User: The target is a DUF995 domain-containing protein from Paracoccaceae, and the binder is an 85-residue minibinder.

Target sequence: MKRRYLTMILVLPGHALAEKQLSPGEFEELVSGKTLYFEQNGSPYGAERYRYGRQSTWQYTDGSCVEGQWYAIEDTICFIYENSPFSPQCWIFTNRDGDYFARTVGTQEGAASELIVSREDNEPLDCPGPDLGV

Starting binder sequence: NLADFLKEVEKKAEELAKMIKQGADLRQVAAQITPLIVAVRFVLRRSADDDDDEIRRKLRRALRELQRLLEEVQRRRRRERRDQQ

The predicted pose of the binder on its target:
Amino acid sequence: MKRRYLTMILVLPGHALAEKQLSPGEFEELVSGKTLYFEQNGSPYGAERYRYGRQSTWQYTDGSCVEGQWYAIEDTICFIYENSPFSPQCWIFTNRDGDYFARTVGTQEGAASELIVSREDNEPLDCPGPDLGV
Amino acid sequence: NLADFLKEVEKKAEELAKMIKQGADLRQVAAQITPLIVAVRFVLRRSADDDDDEIRRKLRRALRELQRLLEEVQRRRRRERRDQQ
């Protein structure tokens, strides 16, 4: 009878590789003229199209879109959207071993809420017009 | 609605003016004025086709006041840094 021995991979309580926070200029270079697609925990989270003048369009996973504007305070990137202009969402964008991540201010690297940029392209978002569903 | 947005802008501007009078940290005050300026500019851009000309004029006035306030706060910050030599 052969004993199968699974090599036990010791999983240390891990830090992700050291991250580098993007400056506002580095962030602008990353996003300018592009659409970035975000995932959270391996599931689609949404997509953001970036346009001239730090304007953006966010697409939710249901396909609906909202117009936004981003700005920087120090190295933090903040977004306001037309549906909630007094509730800015502020993010720390990072590069970690060639991958780009975003987390809200006050969260730690690798937290469950951290987003990854899963892909990017230069395509506009396919945003619907006014909701004509049922 | 645009009227409610204007009312909230005016409220937040008044709160900021109080913070300045009470000697609040000017770096923190500037950090609170900036998102308000961005929000007002954004809402004005997004409402350009609305028929609320009176409210839109009040918002443009509020924007200019916030911009002047931020400029004054930044001038005072520069003086404070200089005086701390």
């Amino acid at each position: 009878m052969k004993r199968r021995y699974l090599t036990m991979i010791l999983v240390l309580p891990g830090h992700a590789l050291a991250e580098k926070q993007l400056s506002p200029g580095e962030f602008e270079e990353l996003v300018s003229g592009k659409t970035l697609y975000f995932e959270q925990n391996g599931s689609p989270y949404g997509a953001e199209r970036y346009r001239y003048g730090r304007q953006s369009t966010w697409q939710y996973t249901d396909g609906s879109c909202v117009e936004g504007q981003w700005y920087a305070i120090e190295d933090t990137i903040c977004f306001i959207y037309e549906n909630s202009p007094f509730s800015p969402q502020c993010w720390i964008f990072t590069n970690r071993d060639g991958d780009y991540f975003a987390r809200t201010v006050g969260t730690q690297e690798g937290a469950a809420s951290e987003l990854i940029v899963s892909r990017e392209d230069n395509e506009p978002l396919d945003c619907p017009g006014p909701d004509l569903g049922v | 609605n645009l009227a409610d947005f204007l009312k909230e802008v005016e409220k937040k501007a008044e709160e900021l003016a109080k913070m300045i009078k009470q000697g609040a940290d000017l770096r923190q005050v500037a950090a609170q004025i900036t998102p308000l300026i961005v929000a007002v500019r954004f809402v004005l851009r997004r409402s350009a086709d609305d028929d609320d000309d009176e409210i839109r004029r009040k918002l443009r006035r509020a924007l200019r006041e916030l911009q002047r306030l931020l400029e004054e706060v930044q001038r005072r910050r520069r003086r404070e840094r200089r005086d701390q030599q």

Where do they meet?

Advisor: The site spans target strands carrying Q55, Q69, Y71, I73 and I80, and a loop carrying E82, P85 and F86. The binder's helix 2 lies across both, while helix 1 meets the loop. All structures and changes in binding here are predictions, not measurements. Each variant is compared with the baseline, the best design so far.

User: Which direction does binding move with N to S at position 1?

Advisor: It is predicted to stay flat, so the baseline stands. Neither side chain keeps a steady hold on the target from this terminal loop.

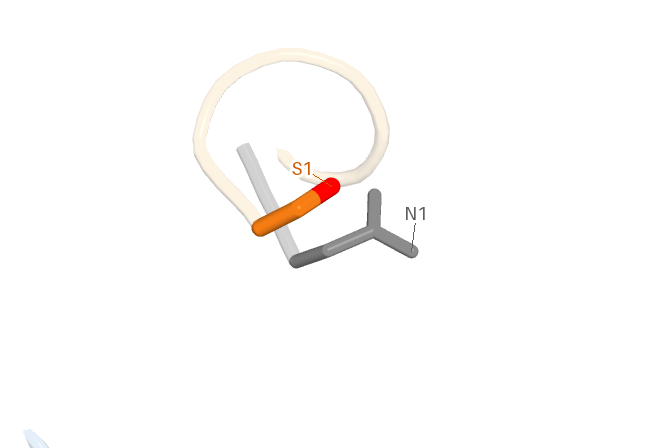
N to S at position 1, with the old side chain gray and the new orange; target residues, blue in close-ups, are too distant to appear. Here and below, any dashes link polar atoms that lie close in one sampled model; a bond that most other predictions lack is treated as absent in the text.

User: Estimate whether T to L at position 34, with V to A at position 38, improves, impairs or maintains binding.

Advisor: It likely impairs binding severely, and both edits are dropped. In helix 2, T34 and V38 rest against target Y71, and V38 also reaches target I80. The variant cannot be placed reliably on the target. Alanine may leave a hollow or leucine may crowd Y71, but the pair cannot separate these effects.

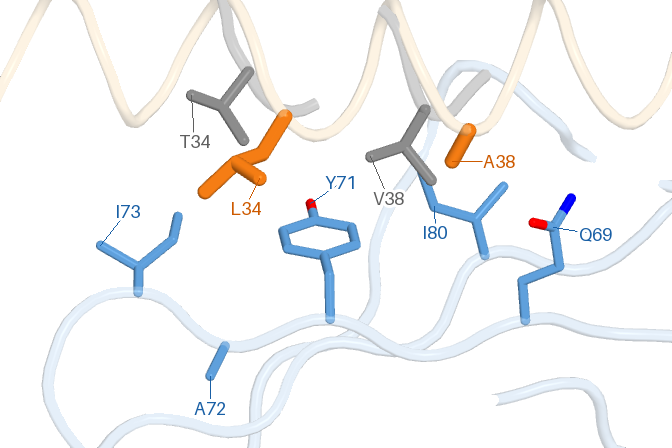
T to L at position 34 and V to A at position 38, near target Y71, I73 and I80.

User: True or false: A to F at position 39 would cost some binding.

Advisor: True, the predicted loss is large, so alanine stays. Binder A39 fits against target P85, whereas phenylalanine yields no dependable bound structure. The space probably cannot hold a ring.

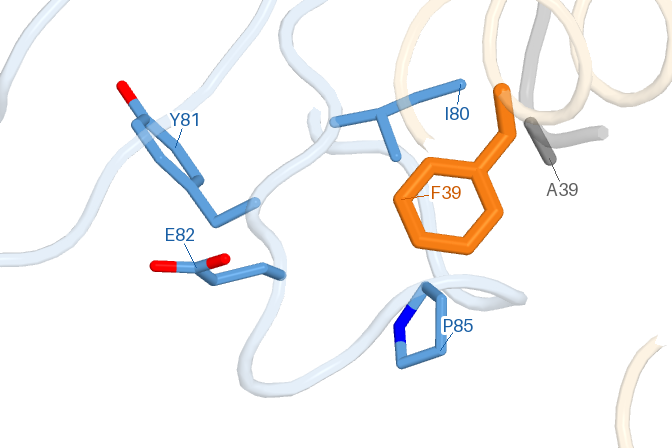
A to F at position 39, near target I80, Y81, E82 and P85.

User: What happens to binding with R to S at position 45?

Advisor: It likely stays put, as does the baseline. Binder R45 hydrogen-bonds to target Q55 and Q69. Serine gives up those bonds, and binder F42 loses touch with target I80. Such polar bonds may add little because water can replace them.

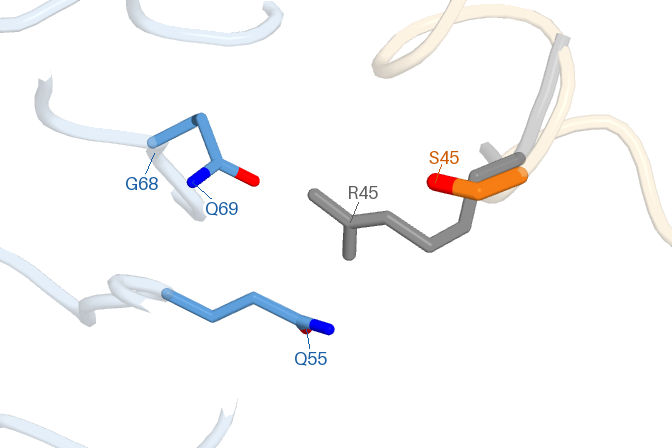
R to S at position 45, near target Q55, G68 and Q69.

User: Which way does binding move with V to S at position 38?

Advisor: Sharply downward in the prediction, so valine stays. Its contacts with target Y71 and I80 give way to an uncertain binding arrangement. A small polar side chain probably covers this hydrophobic patch poorly.

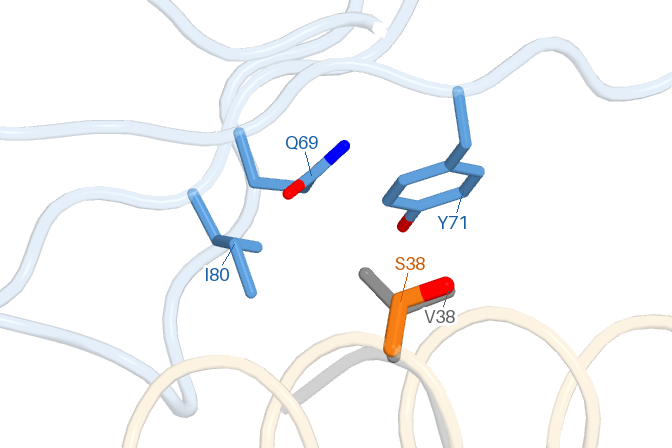
V to S at position 38, overlaid on the earlier design's pose, near target Q69, Y71 and I80.

User: Estimate the effect of A to E at position 31.

Advisor: It likely improves binding, and this variant becomes the baseline. Binder A31 only grazes target I73, while glutamate settles against it. The longer side chain's packing may outweigh the nearby negative charge of target E74.

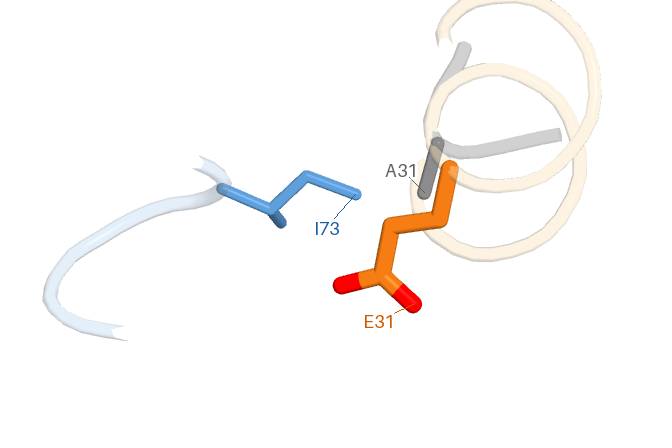
A to E at position 31, beside target I73.

User: True or false: P to A at position 35 would weaken binding.

Advisor: False; predicted binding rises greatly, and the edit joins the baseline. Both residues only brush target Y71 and P88, though binder T34 gains contact with target I73. The contacts hardly explain so large a gain. Proline lacks the backbone hydrogen that helices use for bonding, so alanine may steady helix 2.

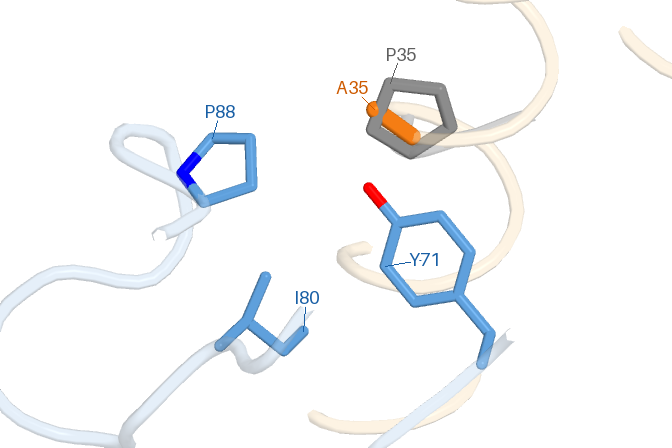
P to A at position 35, near target Y71, I80 and P88.

User: What happens with K to R at position 12?

Advisor: Binding likely holds level, so lysine stays. Both long, positive side chains reach from helix 1 to lie against target F86.

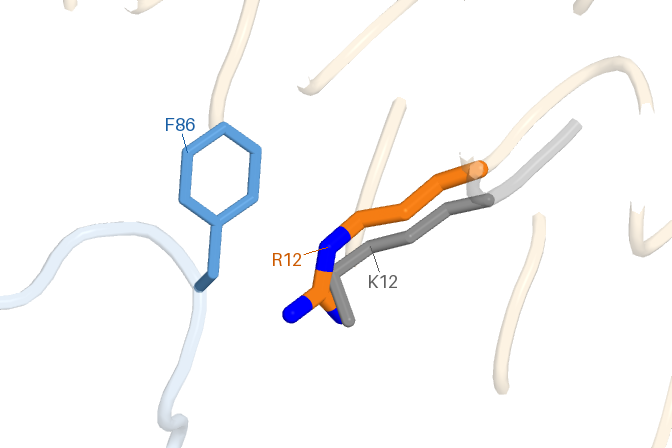
K to R at position 12, beside target F86.

User: Which direction does binding take with V to Y at position 38?

Advisor: Downward, by prediction, so valine remains. Tyrosine keeps contact with target Y71 and adds a backbone hydrogen bond with Q69, but loses I80. Binder T34 also parts from target I73. The ring may be too bulky to sit where valine does.

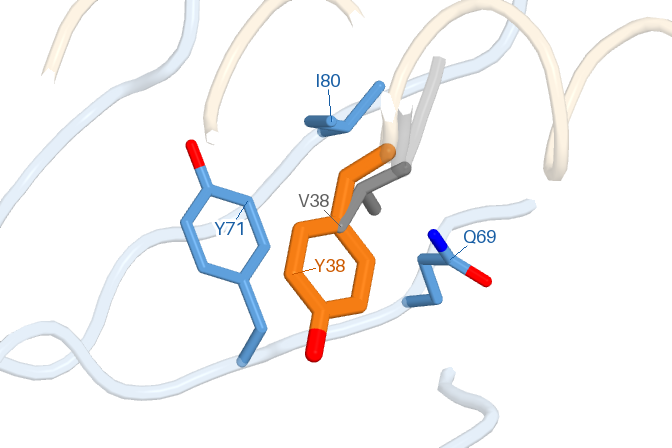
V to Y at position 38, near target Q69, Y71 and I80.

User: Estimate the effect of R to T at position 27, with A to S at position 39.

Advisor: The pair likely maintains binding and is not carried forward. The salt bridge from binder R27 to target E74 disappears, as does binder F42's contact with target I80. Serine replaces alanine's packing against target P85 with a hydrogen bond to that residue's backbone. The edits could each be neutral, or could offset one another.

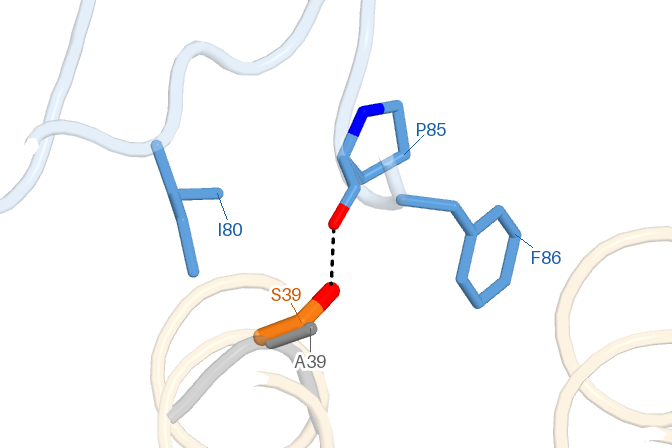
A to S at position 39, near target I80, P85 and F86.

User: True or false: F to M at position 5 would cost binding.

Advisor: False; binding is predicted to hold, and the baseline is unchanged. Binder F5 covers target P85 and F86, while methionine meets only F86. Binder A39 shifts from P85 to F86, and V38 loses target I80, apparently at little net cost.

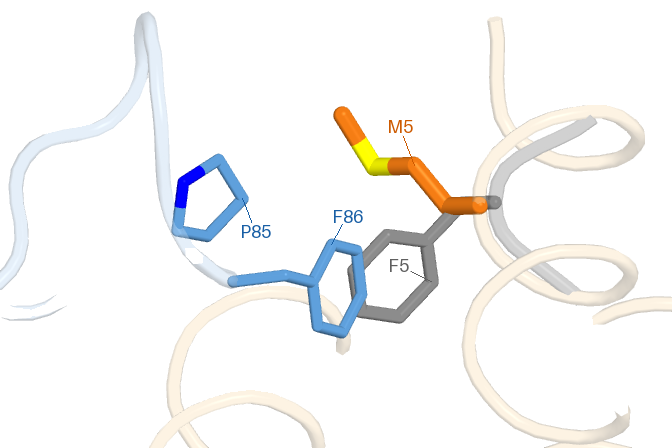
F to M at position 5, near target P85 and F86.

User: What happens with V to L at position 38?

Advisor: Binding likely falls steeply, so the edit is discarded. Valine nestles against target Y71 and I80, but leucine gives no trustworthy placement. Since both are hydrophobic, this spot seems to need valine's compact shape, branched close to the backbone.

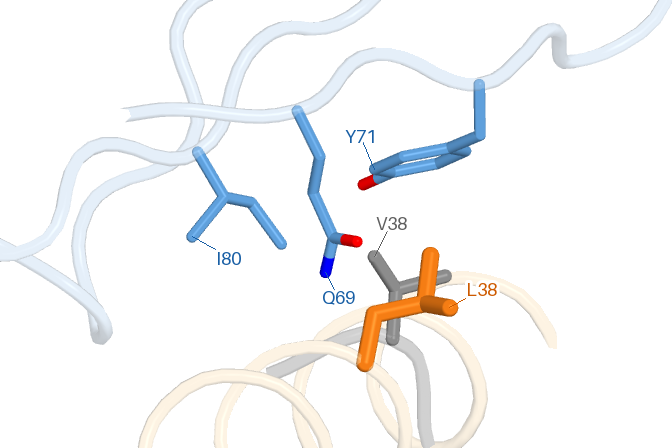
V to L at position 38, near target Q69, Y71 and I80.

User: Where does binding move with R to K at position 27?

Advisor: Nowhere much, as predicted from the structure, so arginine stays. Its salt bridge to target E74 dwindles to a glancing contact with lysine, suggesting that the bridge contributes little.

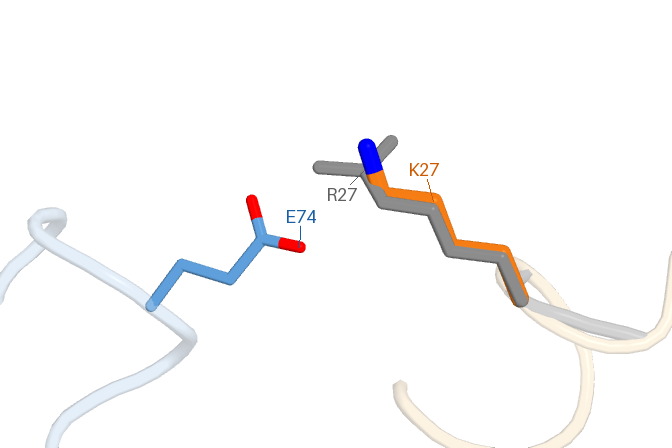
R to K at position 27, beside target E74.

User: Estimate the effect of F to Y at position 5.

Advisor: It likely maintains binding, leaving the baseline as it is. Either ring covers target P85 and F86. Nearby changes may balance out: binder A39 moves from P85 to F86, binder F42 gains P85, and binder K12 loses F86.

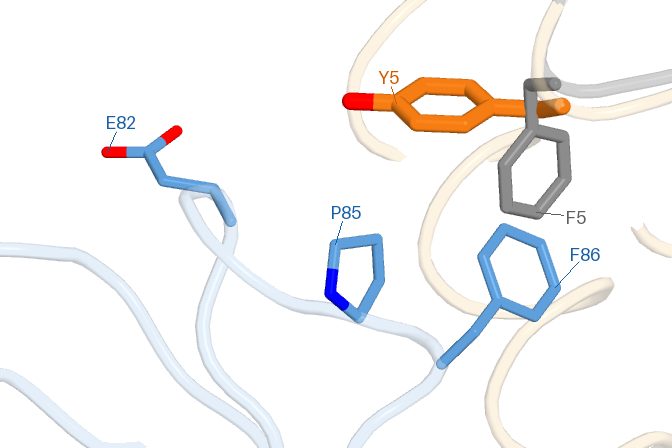
F to Y at position 5, near target E82, P85 and F86.

User: True or false: E to D at position 31 would lose some binding.

Advisor: False; binding is expected to be retained, and glutamate stays. Aspartate has the same charge and, although shorter, still reaches target I73.

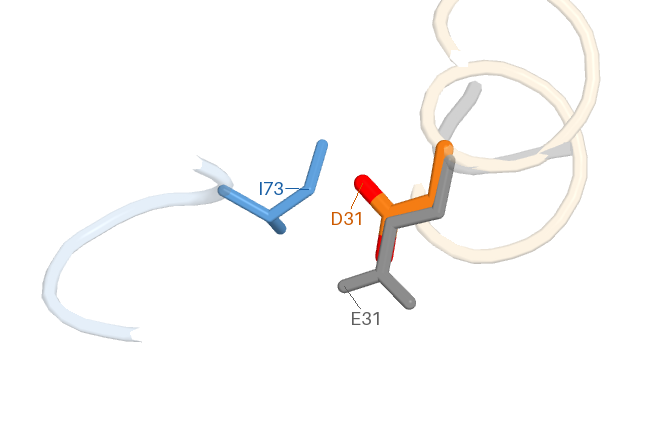
E to D at position 31, beside target I73.

User: What happens with E to V at position 8?

Advisor: Binding likely stays level, so the edit is not kept. Both side chains lean on target F86 from helix 1, which suggests that this contact does not depend on charge.

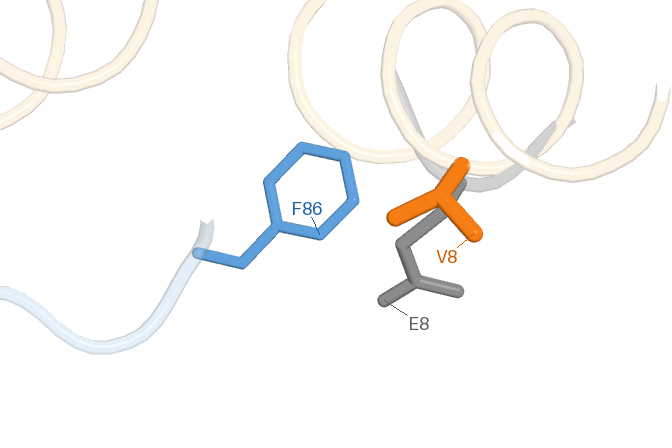
E to V at position 8, beside target F86.

User: Which way does binding move with F to L at position 42 and R to V at position 46?

Advisor: Upward in the prediction, and both edits enter the baseline. Leucine keeps phenylalanine's contacts with target E67, G68, I80, Y81 and E82, but not Q69. Valine still meets target E67 and trades arginine's salt bridge with E82 for packing.

Binder V38 gains target Q69, and A39 gains target I80. Meanwhile, binder T34 loses target I73, and R45 loses its hydrogen bond to target Q69 and nears the similarly charged target R51. Smaller side chains may let helix 2 seat more snugly, but neither edit can be credited alone.

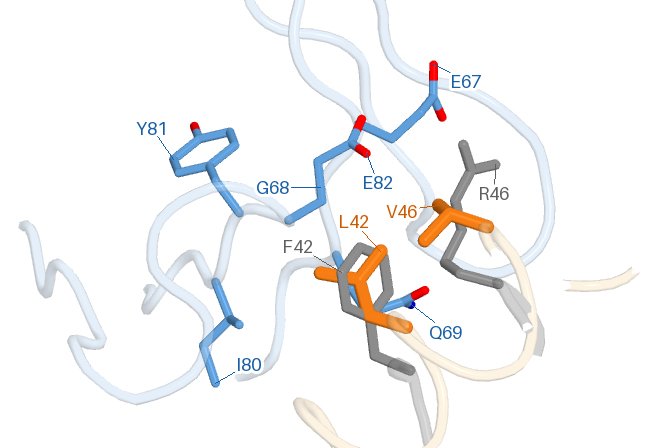
F to L at position 42 and R to V at position 46, near target E67, I80, Y81 and E82.

User: Estimate the effect of F to L at position 5, with K to Q at position 7.

Advisor: The pair likely maintains binding and is not adopted. Leucine keeps target F86 but loses P85, and position 7 has no lasting target contact either way. Binder A39 picks up F86 and binder V43 picks up P85, perhaps compensating. Binder R45 switches a hydrogen bond from target Q55 to Q69.

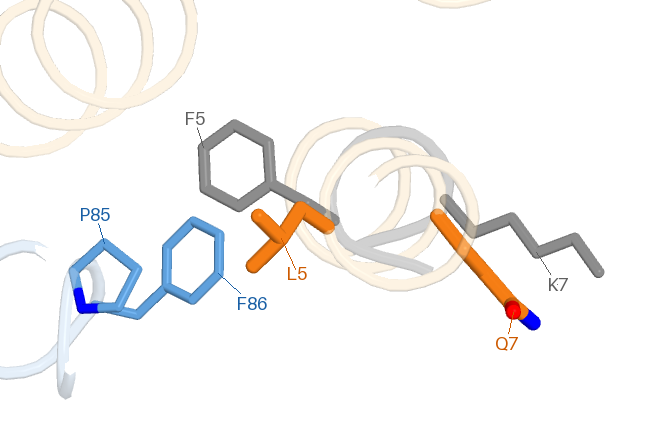
F to L at position 5 and K to Q at position 7, with target P85 and F86.

User: Which design is best overall?

Advisor: The one combining A to E at position 31, P to A at position 35, F to L at position 42 and R to V at position 46. It is predicted to bind far better than the start, with a confidently modelled interface.

Final sequence: NLADFLKEVEKKAEELAKMIKQGADLRQVAEQITALIVAVRLVLRVSADDDDDEIRRKLRRALRELQRLLEEVQRRRRRERRDQQ

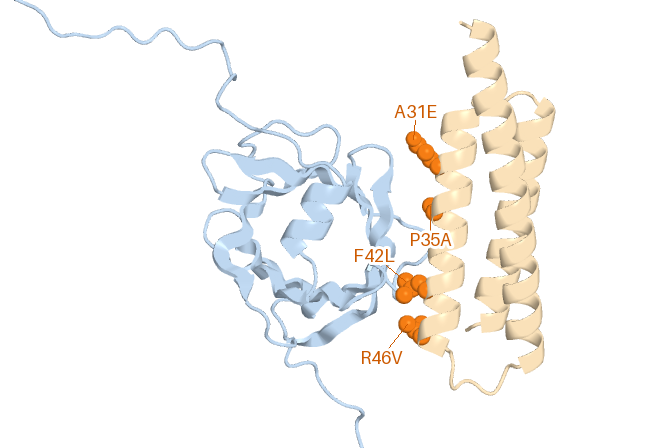
The final complex, with the target pale blue, the binder pale orange and side chains that differ from the start as orange spheres.

User: What does this target want from a binder?

Advisor: The predictions favor a helix 2 fitted closely to target Y71, I80 and P85. That means valine at binder position 38, a small residue at 39, and alanine over proline at 35. They also favor glutamate or aspartate at 31 to reach target I73, and L42 with V46 against target E67 and E82.

Binder positions 5, 8, 9, 12 and 36 surround target F86. Those tested are more forgiving, with position 5 accepting several sizeable hydrophobic side chains. The polar contacts of binder R27 and R45 appear dispensable. The predictions argue most strongly against bulk at 39, and against making 38 either larger or small and polar.